# Mutating an antibody Fv against a DUF4160 domain

The target is a DUF4160 domain-containing protein from Porphyromonas.

Target sequence: MPTIFTLYGYRFMFYSNDHEPIHVHAIKGNSRAKFDLFPTVVLVSSSGVKAHELRLLEQIVVENRAHIIEQWLIYFNSDRRYERN

Starting Fv, numbered sequentially along each chain: VH: EVKLVESEGGLVQPGSSMKFSCTASGFTFSKYDMAWVRQVPGKGLEWVANIDKDGSDTDYLDSLKSRFIISRDNAKNILYLQMSSLKSEDTATYYCARLNDDREMDYWGQGTTLTVSS VL: DIVMTQSQKFMSTSVGDRVSVTCKASQNIYTFLAWYQQKPGQSPKALIYSATSRYSGVPDRFTGSGSGTDFTLTINNVQSEDLAYFCQQGVTSPLTFGGGTKLEIK

The two are predicted to dock like this:
Amino acid sequence: MPTIFTLYGYRFMFYSNDHEPIHVHAIKGNSRAKFDLFPTVVLVSSSGVKAHELRLLEQIVVENRAHIIEQWLIYFNSDRRYERN
Amino acid sequence: EVKLVESEGGLVQPGSSMKFSCTASGFTFSKYDMAWVRQVPGKGLEWVANIDKDGSDTDYLDSLKSRFIISRDNAKNILYLQMSSLKSEDTATYYCARLNDDREMDYWGQGTTLTVSS
Amino acid sequence: DIVMTQSQKFMSTSVGDRVSVTCKASQNIYTFLAWYQQKPGQSPKALIYSATSRYSGVPDRFTGSGSGTDFTLTINNVQSEDLAYFCQQGVTSPLTFGGGTKLEIK
Repeated sequence: MPTIFTLYGYRFMFYSNDHEPIHVHAIKGNSRAKFDLFPTVVLVSSSGVKAHELRLLEQIVVENRAHIIEQWLIYFNSDRRYERN
Repeated sequence: EVKLVESEGGLVQPGSSMKFSCTASGFTFSKYDMAWVRQVPGKGLEWVANIDKDGSDTDYLDSLKSRFIISRDNAKNILYLQMSSLKSEDTATYYCARLNDDREMDYWGQGTTLTVSS
Repeated sequence: DIVMTQSQKFMSTSVGDRVSVTCKASQNIYTFLAWYQQKPGQSPKALIYSATSRYSGVPDRFTGSGSGTDFTLTINNVQSEDLAYFCQQGVTSPLTFGGGTKLEIK
């Protein structure tokens, strides 16, 4: 389960069996949130996360959206073999 | 009109205990997180503690955690701060504050002064 | 802990002036910043939430700007006696305040 980064106690990560649409999980203890990233950042679900933390997590995901999408494509891309160029 | 009114302050000796109350009116108290903040003359504002709307989750400045207890009574619309083992450095004006959803204080009480002197 | 720095402790100004009070966070706090006003002998009053939004009843001569680490409270048409302004971050515990900026009206 690759961790993309950690910020404010939350681990931003993919599960190894995740699939499209492109999303990220934010996890701190029993607190969990899932954000879809395409076409825009949208909260999909949350558990045990207070309202102010959800707004913080959304801003973090928005700021890092391009990086998270890039990491998703690297990890889950069906063409994971590199182009030789 | 939102109002927060702290109980009367006092002069106490080091090692004493004291309890402040804050009576809330003009809003649905049980829908808001609450805080205590203190102001030491010449040293500015210092956050003391938060309590969530149902009282189940509390958070404290680490240096105060062993001596201070925040609590609330939602039936009576009262926020409390129980202080024990008081030290001279606890001398300050204490404010009751209402938190918005981003942990920013949107309403403040008038303040109540604790003096801890030998 | 996140340190909130208001580098100007005192600022001299005159009625009608435009003044900018600055606040710097020691790490990215996004938009989780509030501004307070305090008159001598009184409790703080909330001015700005979420870095840029005015509370109801706050005059529009108060403008908050910035995000991340650098924040400004701009006060147009300065009108009152000596007042102090404080910033505060709400992103993480412990909640922390700037040291304050006091306006001296000449």

All structures and binding effects here are computed predictions, and none comes from an experiment.

## CDR-H3 beside His52

Round 1 makes heavy-chain R103Q, and the prediction is essentially unchanged. Arg103 rests against target His52, with its positive charge close to that of target Lys50. Glutamine removes the like-charge pairing, keeps the contact and adds a hydrogen bond to His52. This looks favorable but brings no net benefit here, so the starting design remains the running best.

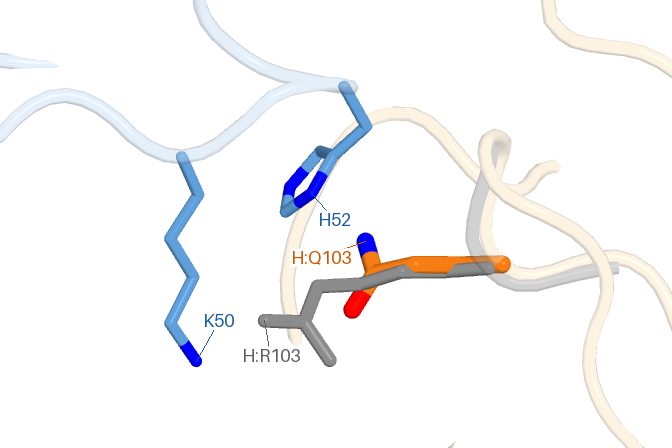
Heavy-chain R103Q near target Lys50 and His52, with the old side chain in gray, the new one in orange and target residues in blue. Here and below, any dashes link polar atoms that lie close in one sampled model; the text goes by what most predictions agree on, which may be fewer bonds.

## The light chain around Tyr8 and Leu56

Round 2, light-chain Y30W, gives a large predicted loss. Tyr30 in CDR-L1 lies against target Leu7 and the helical residues Leu56, Gln59, Ile60 and Glu63, and hydrogen-bonds to Glu63. The tryptophan variant cannot be placed reliably on the target, perhaps because the double ring is too bulky for this site.

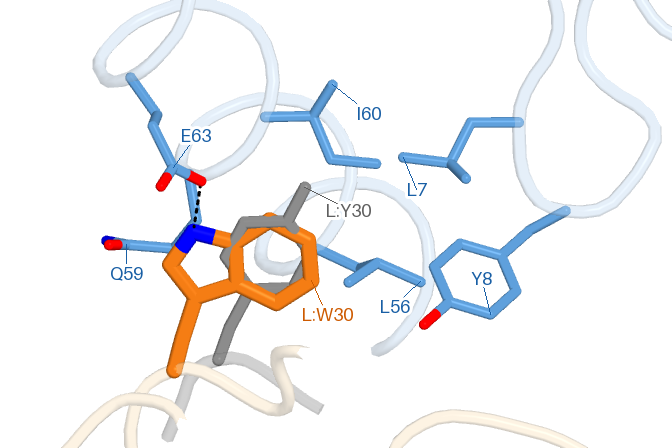
Light-chain Y30W with target Leu7, Tyr8, Leu56, Gln59, Ile60 and Glu63.

In round 3, light-chain Y30L also brings a large predicted loss. No dependable binding geometry emerges. Leucine is hydrophobic but lacks tyrosine's flat ring and hydroxyl, which suggests that the site needs a particular shape as well as a nonpolar surface.

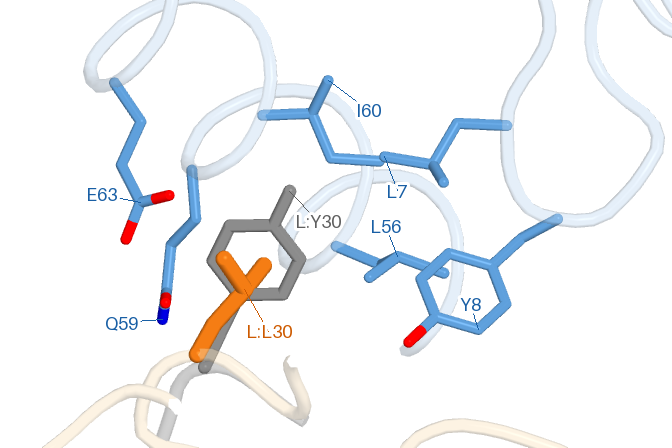
Light-chain Y30L with target Leu7, Tyr8, Leu56, Gln59, Ile60 and Glu63.

Round 4 tries light-chain T92W, and the predicted loss is large. Thr92 in CDR-L3 sits against target Tyr8, in a loop. Tryptophan could in principle stack with that ring, but the modelled complex becomes uncertain, possibly for lack of room. The starting design stays.

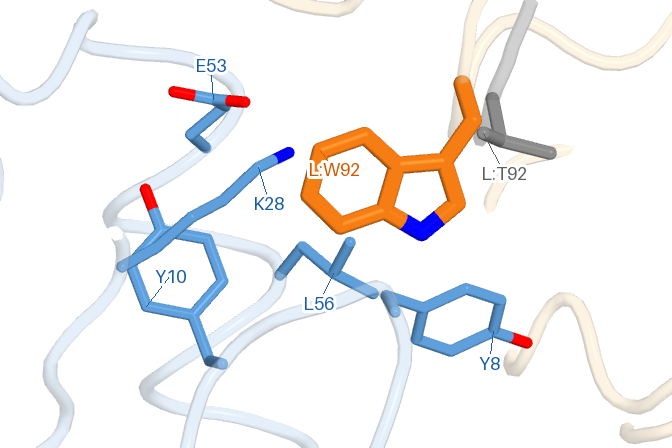
Light-chain T92W with target Tyr8, Tyr10, Lys28, Glu53 and Leu56.

## CDR-H3 and CDR-L1 along the target helix

Round 5 combines heavy-chain D102Y and R103K with light-chain Y30F, for a predicted gain. Tyr102 lies against target Arg55, replacing a salt bridge, while neighboring heavy-chain Asp101 forms its own salt bridge to that arginine. Lys103 still touches His52, without the close approach to Lys50. Phe30 gives up the Glu63 hydrogen bond and the Leu7 contact, but keeps the helix contacts and reaches Tyr8.

Elsewhere in the light chain, Phe32 gains contact with target Gln59, while Ile2 loses its contact and Gln27 its hydrogen bond with Tyr8. No single mutation can be credited, and all three enter the new running best.

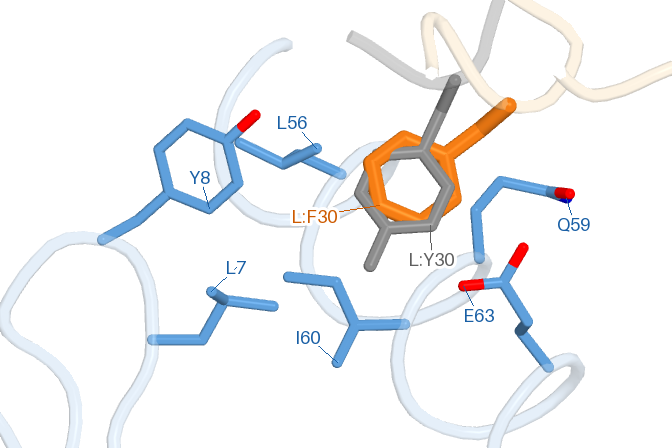
Light-chain Y30F with target Leu7, Tyr8, Leu56, Gln59, Ile60 and Glu63.

Heavy-chain D101S, in round 6, produces a large predicted loss. Asp101 touches target Ala51 and pairs its charge with Arg55. Serine still touches Arg55 and hydrogen-bonds to it, but no longer contacts Ala51. A neutral hydroxyl appears to be a poor substitute for the carboxylate.

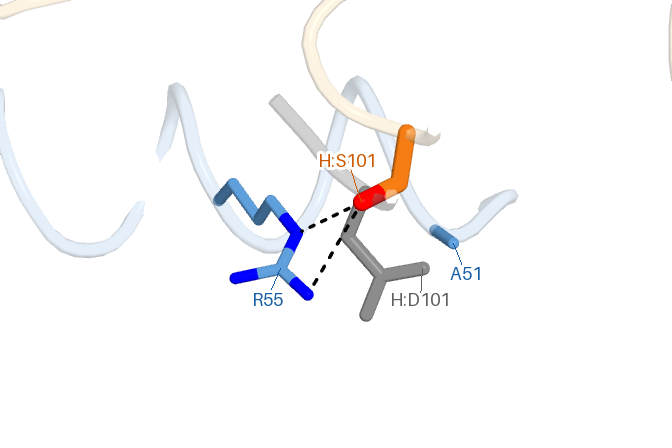
Heavy-chain D101S beside target Ala51 and Arg55.

Round 7 tests heavy-chain K103F and returns a predicted loss. Phenylalanine touches target His52 just as lysine does. In the light chain, Ile2 and Gln27 even recover their Tyr8 interactions, and Phe30 reaches Leu7. The contacts do not explain this result.

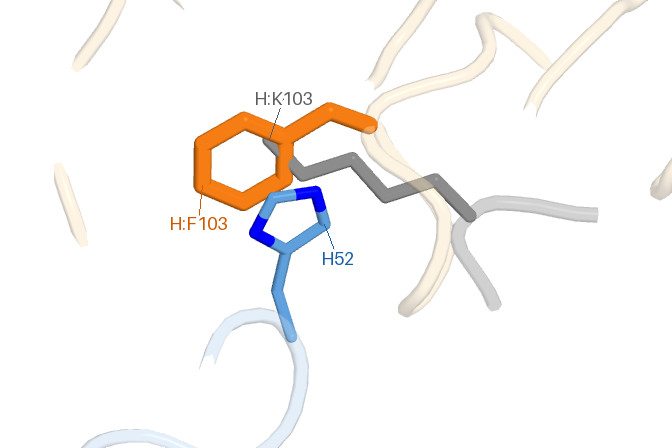
Heavy-chain K103F beside target His52.

With light-chain F32I, round 8 ends in a large predicted loss. Phe32 in CDR-L1 spans target His52, Arg55, Leu56 and Gln59 along the helix. The isoleucine variant has no trustworthy placement, and its shorter, branched side chain probably cannot cover the same surface.

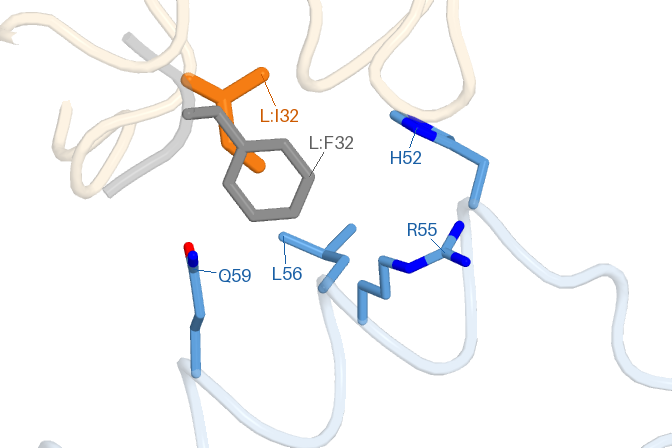
Light-chain F32I with target His52, Arg55, Leu56 and Gln59.

Round 9 makes heavy-chain D101T, another large predicted loss. This time the binding geometry is unresolved. Threonine, like serine, cannot reproduce Asp101's salt bridge with target Arg55, which again points to the charge. The round 5 design remains the running best.

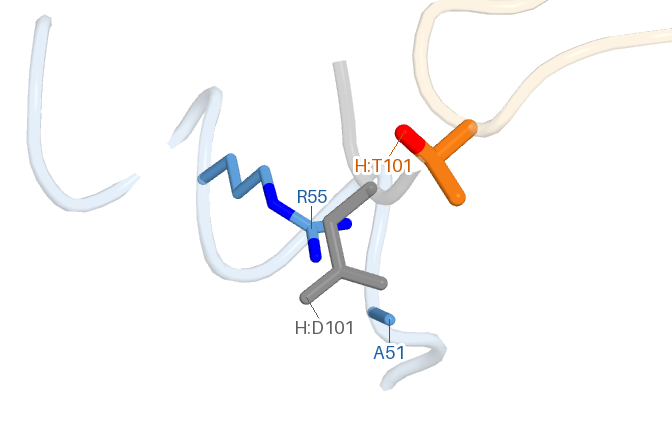
Heavy-chain D101T beside target Ala51 and Arg55.

## CDR-H2 beside Lys50

In round 10, heavy-chain D57G yields a predicted gain. Asp57 forms a salt bridge with Lys50 in a target loop, whereas glycine makes no lasting contact with the target. The contacts do not account for the improvement. An exposed salt bridge can be worth little, and glycine may let CDR-H2 relax, but that is conjecture. Gly57 joins the running best.

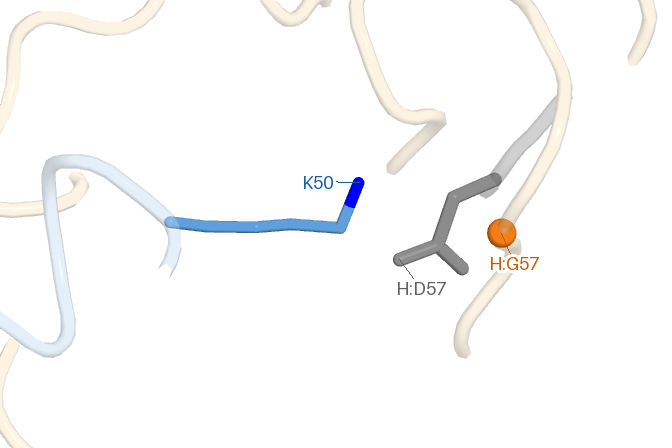
Heavy-chain D57G near target Lys50.

## The helix face and its edges

Round 11 repeats heavy-chain D101S with Gly57 in place, and the result is a large predicted loss. Asp101 still touches target Ala51 and bridges to Arg55 in the running best, while the serine variant cannot be positioned with confidence. The apparent need for the acid persists.

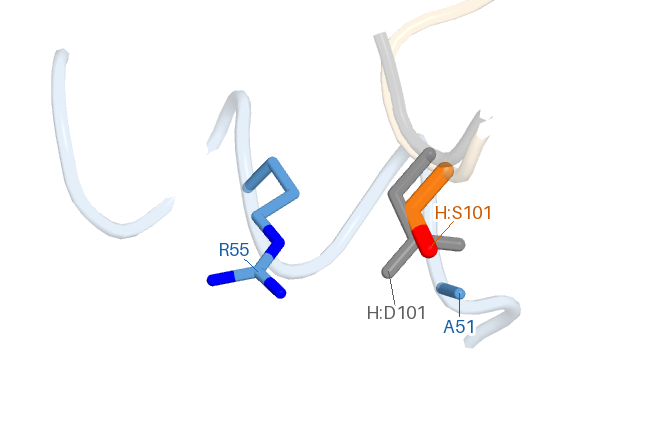
Heavy-chain D101S, laid onto the earlier design's pose, beside target Ala51 and Arg55.

Light-chain T31L gives a predicted loss in round 12. Thr31 in CDR-L1 touches target Gln59 and makes both backbone and side-chain hydrogen bonds with it. Leucine keeps only the touch, so the glutamine amide seems to prefer a polar partner.

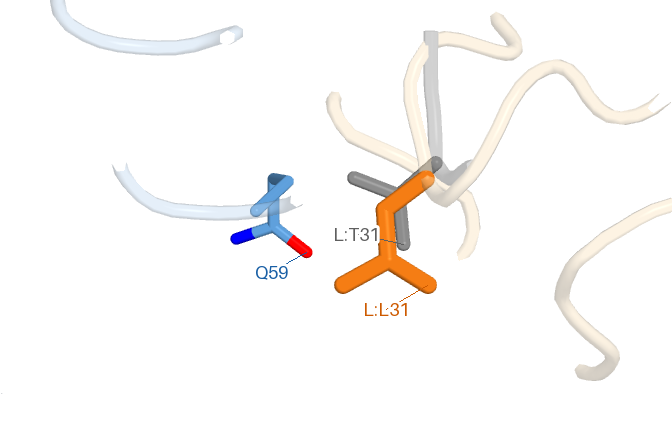
Light-chain T31L beside target Gln59.

Round 13 combines light-chain Q27L, V91S and T92W, with a large predicted loss. Beforehand, Gln27 only grazes target Tyr8, Val91 rests on Leu56 and Thr92 rests on Tyr8. Afterward, no reliable complex is found. Serine removes nonpolar surface next to Leu56, and T92W is already unfavorable alone in round 4, but the blame cannot be divided here.

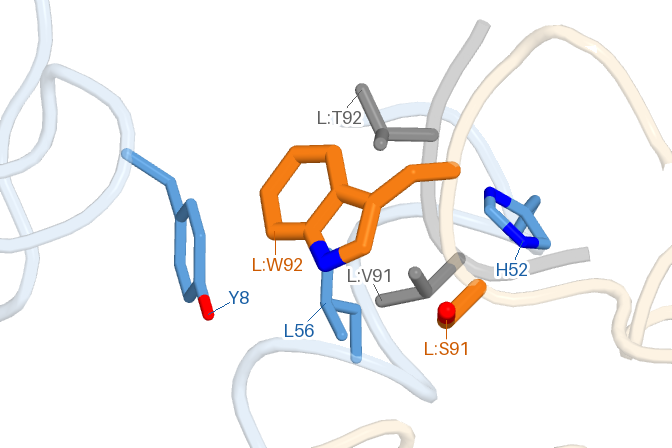
Light-chain V91S and T92W with target Tyr8, His52 and Leu56.

Round 14, heavy-chain K103Q, brings a predicted gain. Glutamine keeps lysine's contact with target His52 and adds a hydrogen bond. Light-chain Ile2 regains contact with Tyr8, and light-chain Gln27 and Asn28 gain hydrogen bonds to it. In exchange, heavy-chain Asp101 leaves Ala51, and His52 loses its contact with light-chain Phe32 and its backbone hydrogen bond with light-chain Gly90.

The new His52 bond may help, since phenylalanine in round 7 restores similar Tyr8 contacts without a gain. Yet glutamine makes the same bond in round 1 to no advantage, so its value seems to depend on the surrounding residues and on what it replaces. This design becomes the running best.

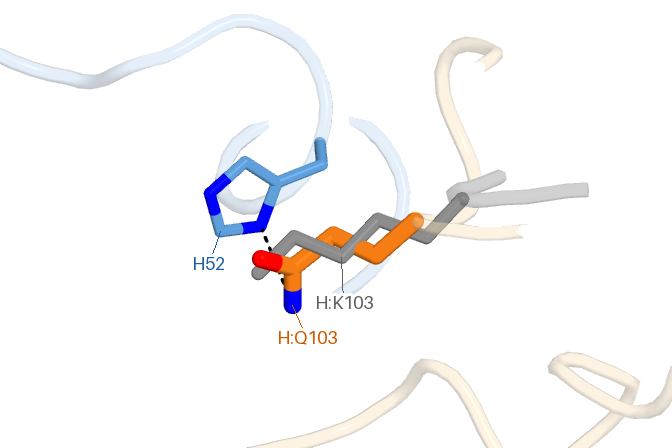
Heavy-chain K103Q beside target His52.

## Arg55 and the neighboring helix surface

Round 15 returns to heavy-chain D101S, now alongside Gln103, and gives a predicted loss. Serine again stays against target Arg55 and trades the salt bridge for a hydrogen bond. The penalty is milder than before, but aspartate is preferred in every background tried.

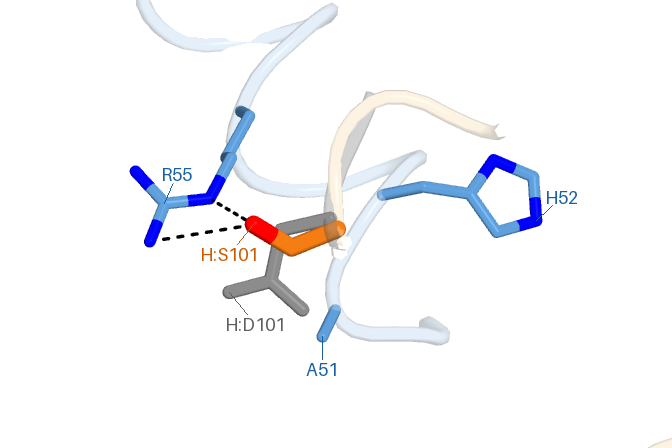
Heavy-chain D101S with target Ala51, His52 and Arg55.

Heavy-chain Y102E causes a large predicted loss in round 16. Glutamate replaces the ring's contact with target Arg55 by a salt bridge, and light-chain Thr31 no longer lies snugly against Gln59. With Asp101 already pairing with the arginine, a second acid may add less than an aromatic surface does.

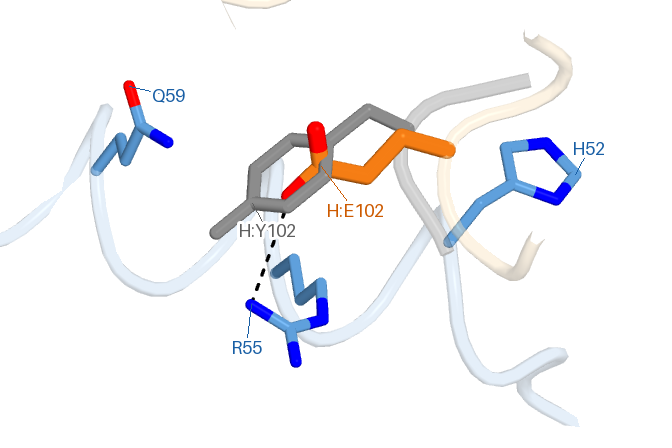
Heavy-chain Y102E with target His52, Arg55 and Gln59.

Round 17 joins heavy-chain D101W with light-chain F30Q and V91S, and the predicted loss is large. The variant has no credible placement. It removes the acid facing target Arg55, the ring covering the patch around Leu7 and Ile60, and the valine against Tyr8 and Leu56. Any of these could contribute.

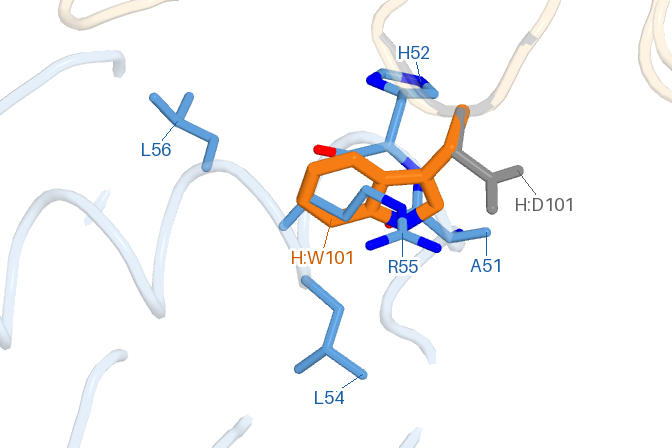
Heavy-chain D101W, laid onto the earlier design's pose, with target Ala51, His52, Leu54, Arg55 and Leu56.

In round 18, heavy-chain Y102N with light-chain F30Y and F32V leads to a large predicted loss. The modelled geometry is again uncertain. Tyr102 and Phe32, the rings flanking target Arg55, both give way to smaller side chains, a plausible cause given rounds 8 and 16. Tyr30 is compatible with the starting complex, and its effect here cannot be separated. The running best is unchanged.

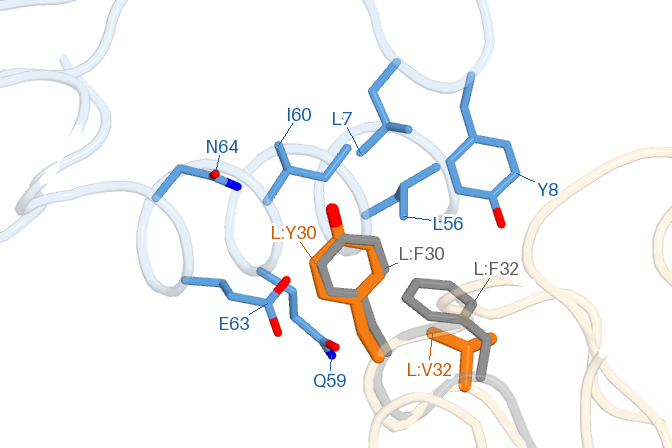
Light-chain F30Y and F32V, laid onto the earlier design's pose, with target Leu7, Tyr8, Leu56, Gln59, Ile60, Glu63 and Asn64.

## The final design

The best design overall comes from round 14 and carries heavy-chain D57G, D102Y and R103Q with light-chain Y30F. It shows a large predicted gain over the start, and its modelled interface is moderately confident.

Final sequence: VH: EVKLVESEGGLVQPGSSMKFSCTASGFTFSKYDMAWVRQVPGKGLEWVANIDKDGSGTDYLDSLKSRFIISRDNAKNILYLQMSSLKSEDTATYYCARLNDYQEMDYWGQGTTLTVSS VL: DIVMTQSQKFMSTSVGDRVSVTCKASQNIFTFLAWYQQKPGQSPKALIYSATSRYSGVPDRFTGSGSGTDFTLTINNVQSEDLAYFCQQGVTSPLTFGGGTKLEIK

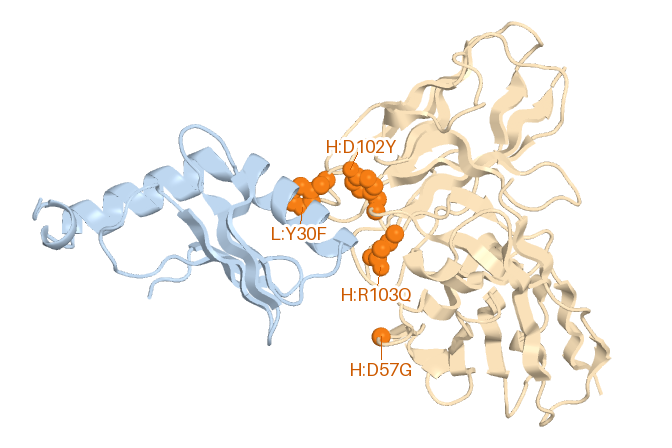
The whole final complex, with the target in pale blue, the binder in pale orange and side chains that differ from the start as orange spheres.

## What this target wants

The predictions favor a binder that covers the helical surface from target His52 to Glu63, together with nearby Leu7 and Tyr8. At Arg55, they favor an acid at heavy-chain 101 next to an aromatic ring at heavy-chain 102. His52 suits a neutral hydrogen-bonding glutamine at heavy-chain 103, at least in the final context. Lys50 pairs with heavy-chain Asp52 in the final model, and heavy-chain 57 does better as glycine than as aspartate.

In the light chain, the predictions favor single aromatic rings at 30 and 32 over the surface around target Leu56, with threonine at 31 to hydrogen-bond with Gln59. Compact Val91 and Thr92 stay against Tyr8, helped by Ile2, Gln27 and Asn28, though of these only position 92 is tested alone.

They disfavor tryptophan at light-chain 30 or 92, aliphatic replacements at light-chain 30 to 32, neutral residues at heavy-chain 101, glutamate at heavy-chain 102 and phenylalanine at heavy-chain 103. An extra salt bridge does not by itself ensure a predicted gain.